# Binding a CMP/dCMP-type deaminase domain: a minibinder case study

The target is a CMP/dCMP-type deaminase domain-containing protein from Strongyloidoidea.

Target sequence: MSNDYLPHFMDEAFILAEEAYEKLEVPVGCVFVYKNEIVGRGFNDVNRTKNPTRHAEMVAYDEVREWCKNKNMKIEDIATSLELYVTLEPCIMCASAMTQLGIQKIIFAASNERFGGIHSVSNASNYGPTRNSCLIFSNIDEERAISLLRKFYDRENVKAPEEKRKIKKDNSTVSEN

Starting minibinder: QGFTSEELAIITLRTMGGLSKEEAEEYIKKMIEYAKNDDYESQKKLMDEVVKKRNLTDKKKENFYDFMWGLADYLKEQ

Structure prediction before any mutation:
Amino acid sequence: MSNDYLPHFMDEAFILAEEAYEKLEVPVGCVFVYKNEIVGRGFNDVNRTKNPTRHAEMVAYDEVREWCKNKNMKIEDIATSLELYVTLEPCIMCASAMTQLGIQKIIFAASNERFGGIHSVSNASNYGPTRNSCLIFSNIDEERAISLLRKFYDRENVKAPEEKRKIKKDNSTVSEN
Amino acid sequence: QGFTSEELAIITLRTMGGLSKEEAEEYIKKMIEYAKNDDYESQKKLMDEVVKKRNLTDKKKENFYDFMWGLADYLKEQ
Repeated sequence: MSNDYLPHFMDEAFILAEEAYEKLEVPVGCVFVYKNEIVGRGFNDVNRTKNPTRHAEMVAYDEVREWCKNKNMKIEDIATSLELYVTLEPCIMCASAMTQLGIQKIIFAASNERFGGIHSVSNASNYGPTRNSCLIFSNIDEERAISLLRKFYDRENVKAPEEKRKIKKDNSTVSEN
Repeated sequence: QGFTSEELAIITLRTMGGLSKEEAEEYIKKMIEYAKNDDYESQKKLMDEVVKKRNLTDKKKENFYDFMWGLADYLKEQ
């Protein structure tokens, strides 16, 4: 078995990121892979649910749990063989959760320099003992992810209601006071 | 086996905020209580404690506030 990644799984993650884009979500998509089979799919679902924890990884993880249940398997028994392909570096929350699970591999396209928990604002080694040493493949198909994120934020500047953007900015300013 | 929104909040506070599990649980309980009472000043003060303790600056600080405001609003409805 190769210690590499398989590009078509990243392509699947990008299909999901495009779906997030179309649904007015931050365009992050991911797949969980077990023994070369996709066992969980997700894209960012924060805006629709109004739940800031519903990042692509958590959405996809729910599908992994359901897949395990349908196969009468315990997720603990497959976690060290799970691979996560995601279009953006997992945030501190998701990186900590994945480390706690002990997954085998994380492949991500773009670094998340402001919130990324793998090597940007935190380091995966800082999350304590794990059942497994997680392999990291960073910046895989990076420009594709950056392009999609840029496209999203350019649309948000034109499309986002100015009242909504102003209120959020004002709340942050007032809260600091 | 799963990660509830509260469990993810606890993970985030422990990782980003340096809180113990018990501290994070108490923090979330207070945030929800203050959110239910529309006590935004007390919510802000709790967030400020983490920001100061961890020396969060610039976009990291903004992200932490945005996350915690959204989380509190979500959890008070649960």

All structures here are computer models, and every effect on binding is predicted from them rather than measured.

## T15A

The binder substitution T15A improves predicted binding. Thr15, in helix 1, lies against the target's Ile92 and Tyr127 and hydrogen-bonds to Ser96. Alanine keeps only the Tyr127 contact, while the binder's Ile11 now reaches Ser96. A smaller side chain may let the helix settle more comfortably, outweighing the lost hydrogen bond. This mutant becomes the current lead.

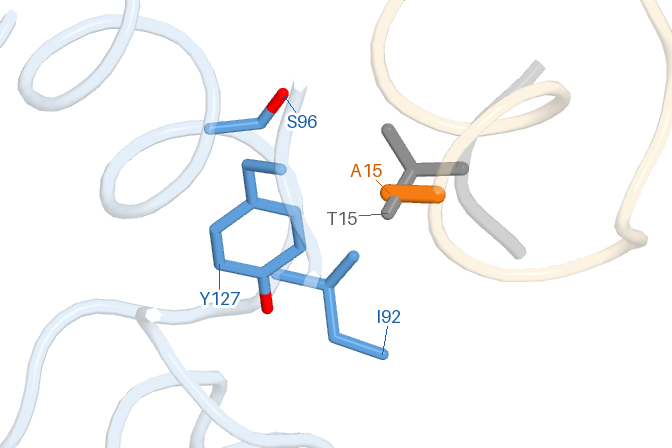
T15A beside target Ile92, Ser96 and Tyr127, with the old side chain gray, the new one orange and target residues blue. The close-ups each come from a single predicted structure, whose polar contacts are dashed; some don't hold up in repeat predictions, and the text doesn't count them.

## N55K and K59V

With N55K and K59V, predicted binding is essentially unchanged. Loop position 55 makes no lasting contact either way. In helix 4, valine removes a positive charge near the target's Arg114 and still touches it, but the binder's Met16 loses contact with target Phe115. Relieving the repulsion brings no net benefit in this pair, and neither substitution is kept.

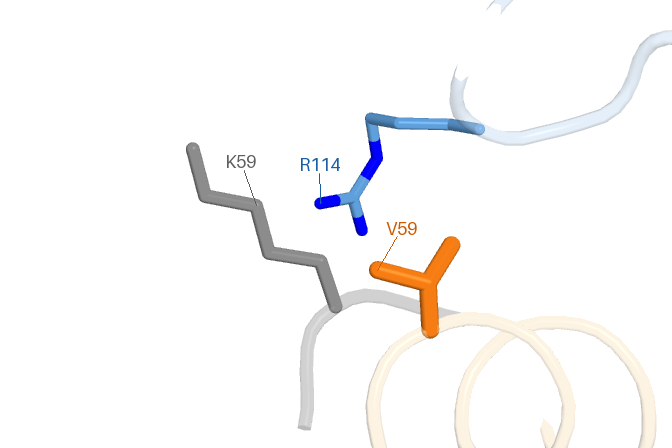
K59V beside target Arg114.

## F67I

Predicted binding is reduced by F67I. The ring of Phe67, in helix 4, covers the target's Pro52, Thr53 and Met93, whereas isoleucine holds no steady contact. Hydrophobicity alone seems insufficient without the ring's reach, so Phe67 stays.

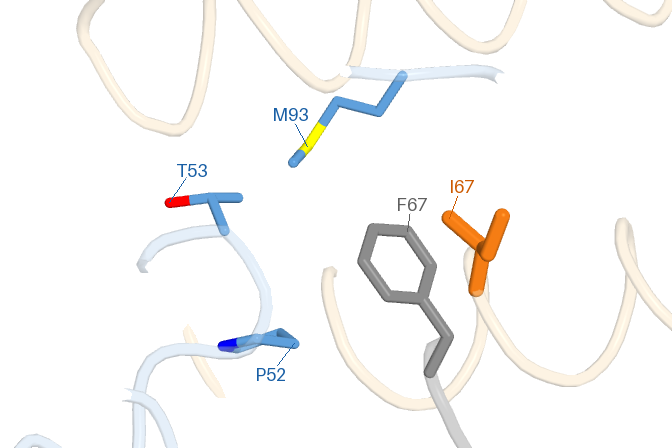
F67I beside target Pro52, Thr53 and Met93.

## Q1N and F3L

Combining Q1N and F3L in the binder's N-terminal loop reduces predicted binding. Gln1 makes a backbone hydrogen bond to the target's Arg65, and Phe3 rests among Met58, Tyr61, Ala97 and Leu101. Both replacements only graze the target. The smaller side chains probably loosen this anchor, though their shares cannot be separated, and both are dropped.

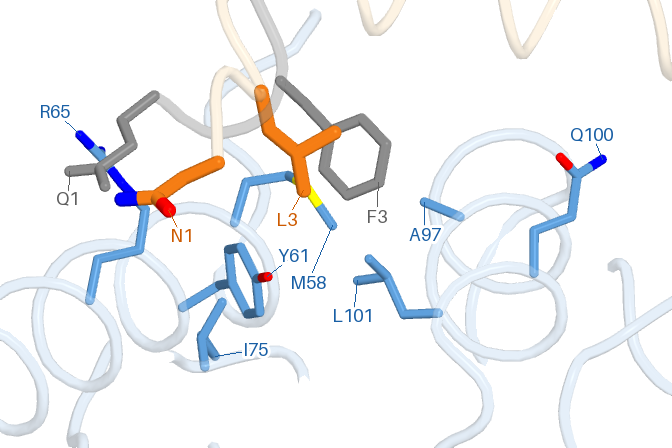
F3L and Q1N near target Met58, Tyr61, Arg65, Ala97 and Leu101.

## L8N and Y74Q

The mutant carrying L8N and Y74Q has greatly reduced predicted binding and cannot be placed reliably on the target. In the current lead, Leu8 of helix 1 meets the target's Thr53, Met58 and Met93, and Tyr74 of helix 4 leans on Asn51. A polar amide is plausibly costly between methionines, but losing the tyrosine ring may also matter. The mutant is discarded.

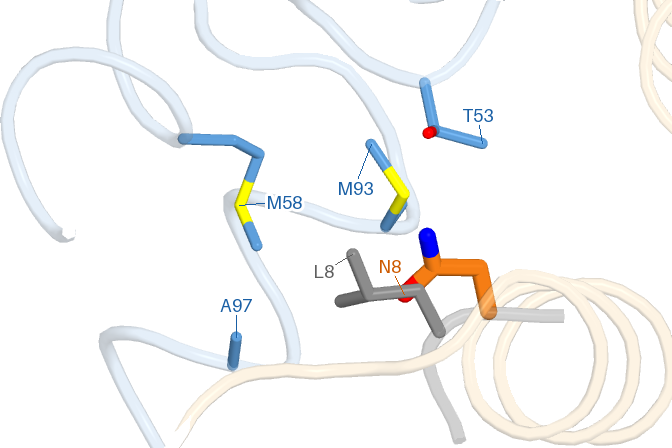
L8N beside target Thr53, Met58, Met93 and Ala97.

## K59D and K60E

K59D and K60E together improve predicted binding. Asp59 forms a salt bridge with the target's Arg114, where lysine had presented a like charge. Glu60 retains the old contact with target Val121 and also reaches Arg114. Since valine at 59 gave no net gain, attraction may matter more than merely removing repulsion, although neither acid is tested alone. Both enter the current lead.

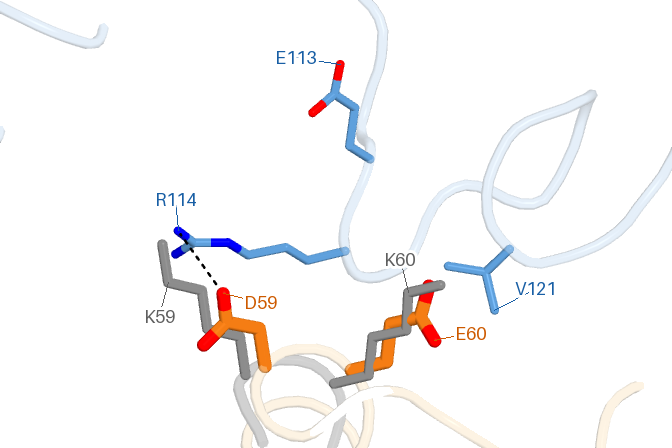
K60E and K59D near target Glu113, Arg114 and Val121.

## I11A, A15L, F67E and Y74I

Predicted binding is sharply reduced by I11A, A15L, F67E and Y74I, leaving no trustworthy bound arrangement. In the current lead, Ile11 touches the target's Ser96 and Gln100, Ala15 touches Tyr127, and Tyr74 touches Asn51, while Phe67 spans Pro52, Thr53, Met93 and Phe115. A charge on that largely nonpolar patch is a likely liability, and leucine may crowd position 15, but no single cause is isolated. None is retained.

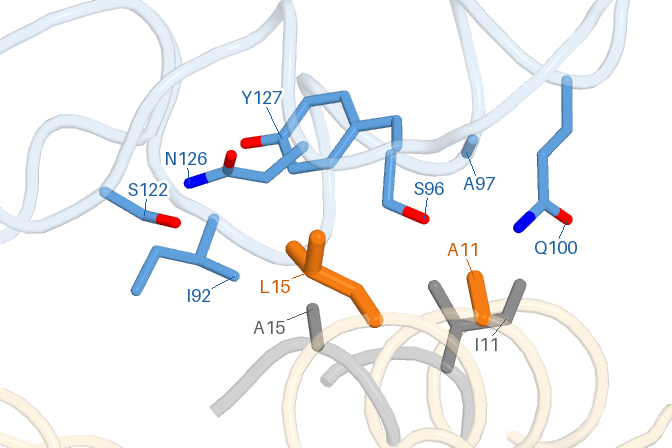
A15L and I11A near target Ile92, Ser96, Gln100 and Tyr127.

## D59I and L71E

Pairing D59I with L71E strongly reduces predicted binding, and the binder's placement becomes uncertain. Isoleucine cannot keep the salt bridge to the target's Arg114, and glutamate puts a charge where Leu71, in helix 4, meets target Pro52. Earlier designs dock without an acid at 59, so the lost bridge seems an incomplete explanation. The current lead stands.

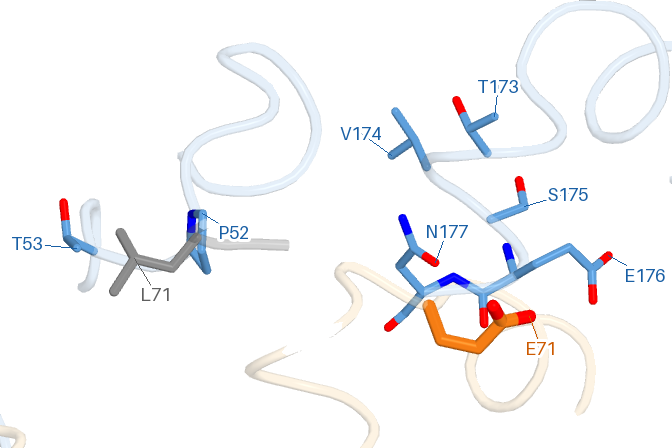
L71E, with the mutant overlaid on the earlier design's pose, near target Pro52, Thr53 and Thr173 through Asn177.

## N63F

N63F improves predicted binding. Asn63, in helix 4, merely brushes the target's Arg114, whereas phenylalanine engages Cys91, Ile92, Met93 and Phe115. Burying this nonpolar patch probably accounts for the gain. The binder also shifts: Asp59 moves to target Val121, and Glu62 takes over the salt bridge with Arg114. Phe63 is carried forward.

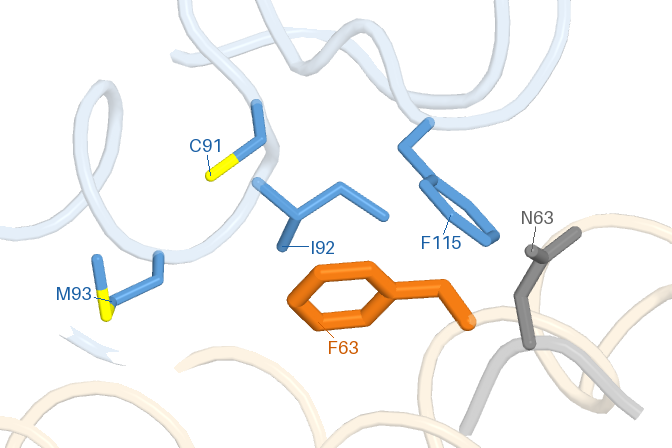
N63F beside target Cys91, Ile92, Met93 and Phe115, with the old binder overlaid on the new pose.

## E60Y

With E60Y, predicted binding is reduced. Glu60 only skims the target's Val121 and Ser122; tyrosine presses against both, reaches Ile92 and hydrogen-bonds to Ser122. Meanwhile, the binder's Phe63 loses target Met93, and Asp59 and Glu62 lose close contact with Val121 and Arg114, respectively. The bulky ring may gain its contacts at its neighbors' expense, and it also removes a negative charge near Arg114. Glu60 remains.

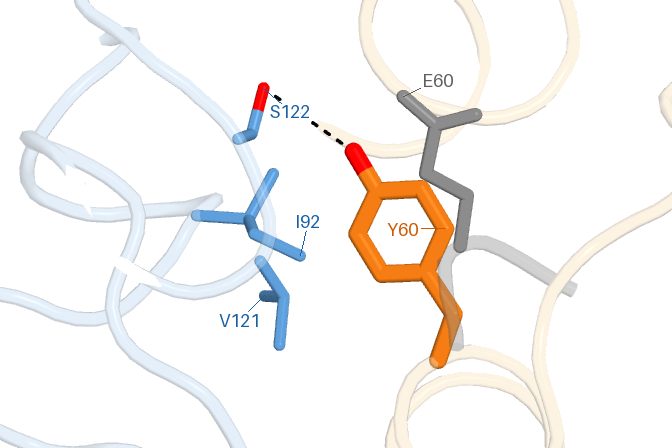
E60Y beside target Ile92, Val121 and Ser122.

## A15P

The substitution A15P reduces predicted binding. Proline still touches the target's Tyr127, but it lacks the backbone hydrogen that normally supports a helix. Distortion of helix 1 could explain why the binder's Glu62, Asp66 and Tyr74 lose close contacts with target Arg114, Phe115 and Lys50. Alanine is kept.

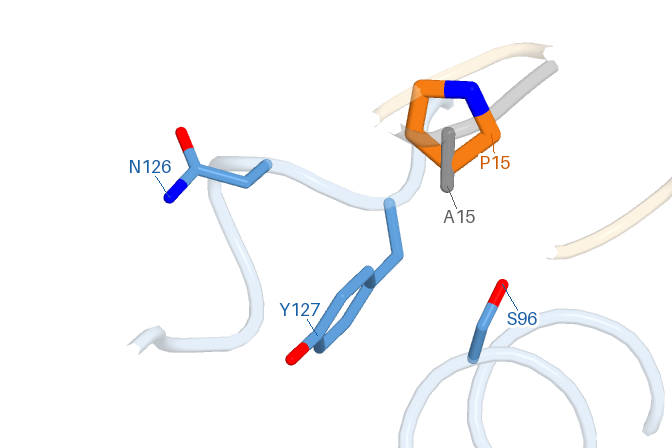
A15P beside target Ser96, Asn126 and Tyr127.

## F3N and E62K

A large reduction in predicted binding follows F3N and E62K, with no dependable model of the complex. Asparagine removes the ring lying against the target's Met58, Tyr61 and Ala97, and lysine replaces the salt-bridge partner of Arg114 with a like charge. Either could be damaging, and neither is adopted.

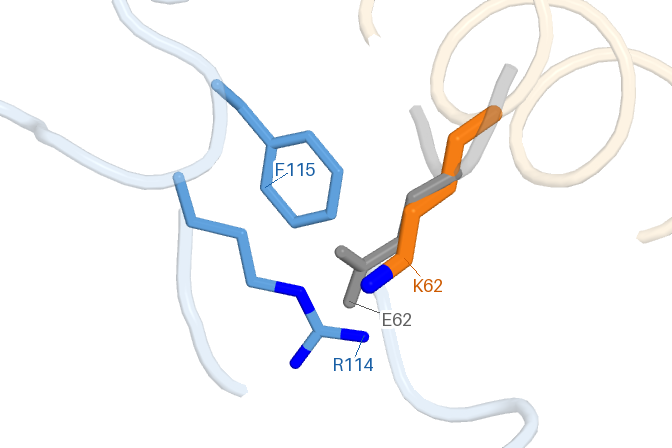
E62K beside target Arg114 and Phe115.

## L8M, K29N, L56F and L71S

Predicted binding is improved by L8M, K29N, L56F and L71S. Met8 keeps leucine's contacts with the target's Thr53, Met58 and Met93 and adds Ala97, perhaps through its longer, flexible chain. Position 29, in helix 2, stays clear of the target. Phe56, in a loop, lightly touches target Tyr127, and Ser71 is as marginal as the leucine it replaces. The binder's Asp59 regains its salt bridge with Arg114, and Glu60 hydrogen-bonds to target Asn123. Credit belongs to the set, and all four join the current lead.

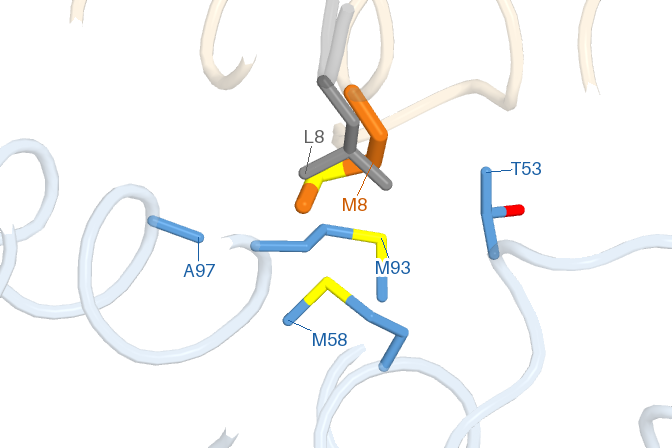
L8M beside target Thr53, Met58, Met93 and Ala97.

## T57S

T57S greatly reduces predicted binding. Thr57, in the loop before helix 4, makes only a glancing contact with the target's Ser122, and serine makes no lasting one. The binder's Glu60 also loses its hydrogen bond to target Asn123, and Met16 loses Tyr127. Threonine may help shape the loop, but the contacts do not fully explain so large an effect. Thr57 stays.

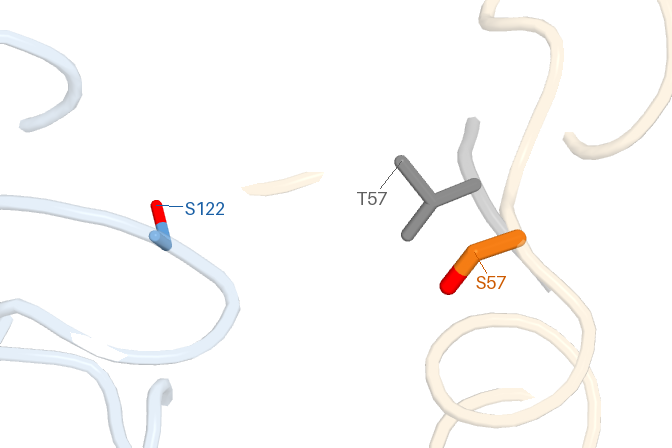
T57S beside target Ser122.

## E7D and M8L

With E7D and M8L, predicted binding is much reduced and no convincing docked arrangement emerges. Glu7 has no steady target contact, though aspartate is less favorable in a helix. Leucine may give up methionine's reach to the target's Ala97, yet it serves in earlier leads, so the size of the loss is unexplained. Both are rejected.

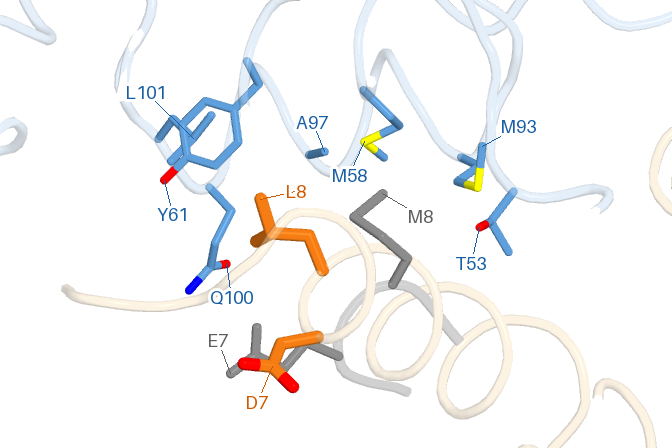
M8L and E7D near target Thr53, Met58, Tyr61, Met93 and Ala97.

## What the predictions favor

The best design carries L8M, T15A, K29N, L56F, K59D, K60E, N63F and L71S. Its predicted binding is greatly improved over the start, and its interface is modeled with confidence.

Final sequence: QGFTSEEMAIITLRAMGGLSKEEAEEYINKMIEYAKNDDYESQKKLMDEVVKKRNFTDDEKEFFYDFMWGSADYLKEQ

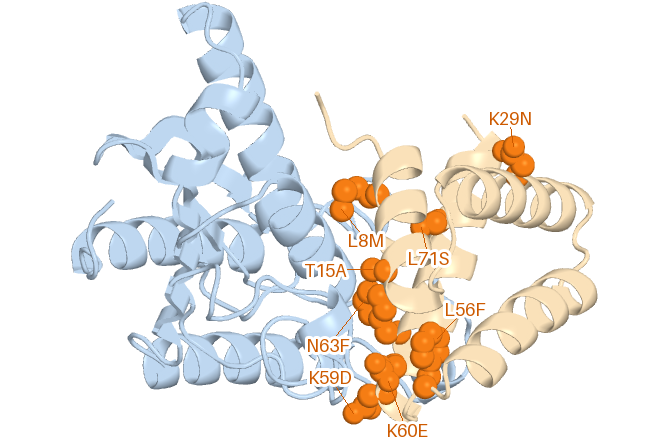
The final complex, with the target pale blue, the binder pale orange and side chains that differ from the start as orange spheres.

The predictions favor large nonpolar side chains over the target surface around Met58, Ile92, Met93 and Phe115: phenylalanine at binder positions 3, 63 and 67, with methionine at 8. Binder Ile11, Met16 and Tyr74 add surrounding contacts, while Gln1 and Ser5 supply hydrogen bonds. Position 15, facing target Tyr127, does best with small, helix-friendly alanine.

Acids are favored at binder positions 59 and 62, which pair with target Arg114, and at 60, which hydrogen-bonds to target Asn123 and Tyr127. The models argue against positive charge near Arg114, smaller or polar replacements for the nonpolar anchors, proline at 15, tyrosine at 60 and serine in place of Thr57.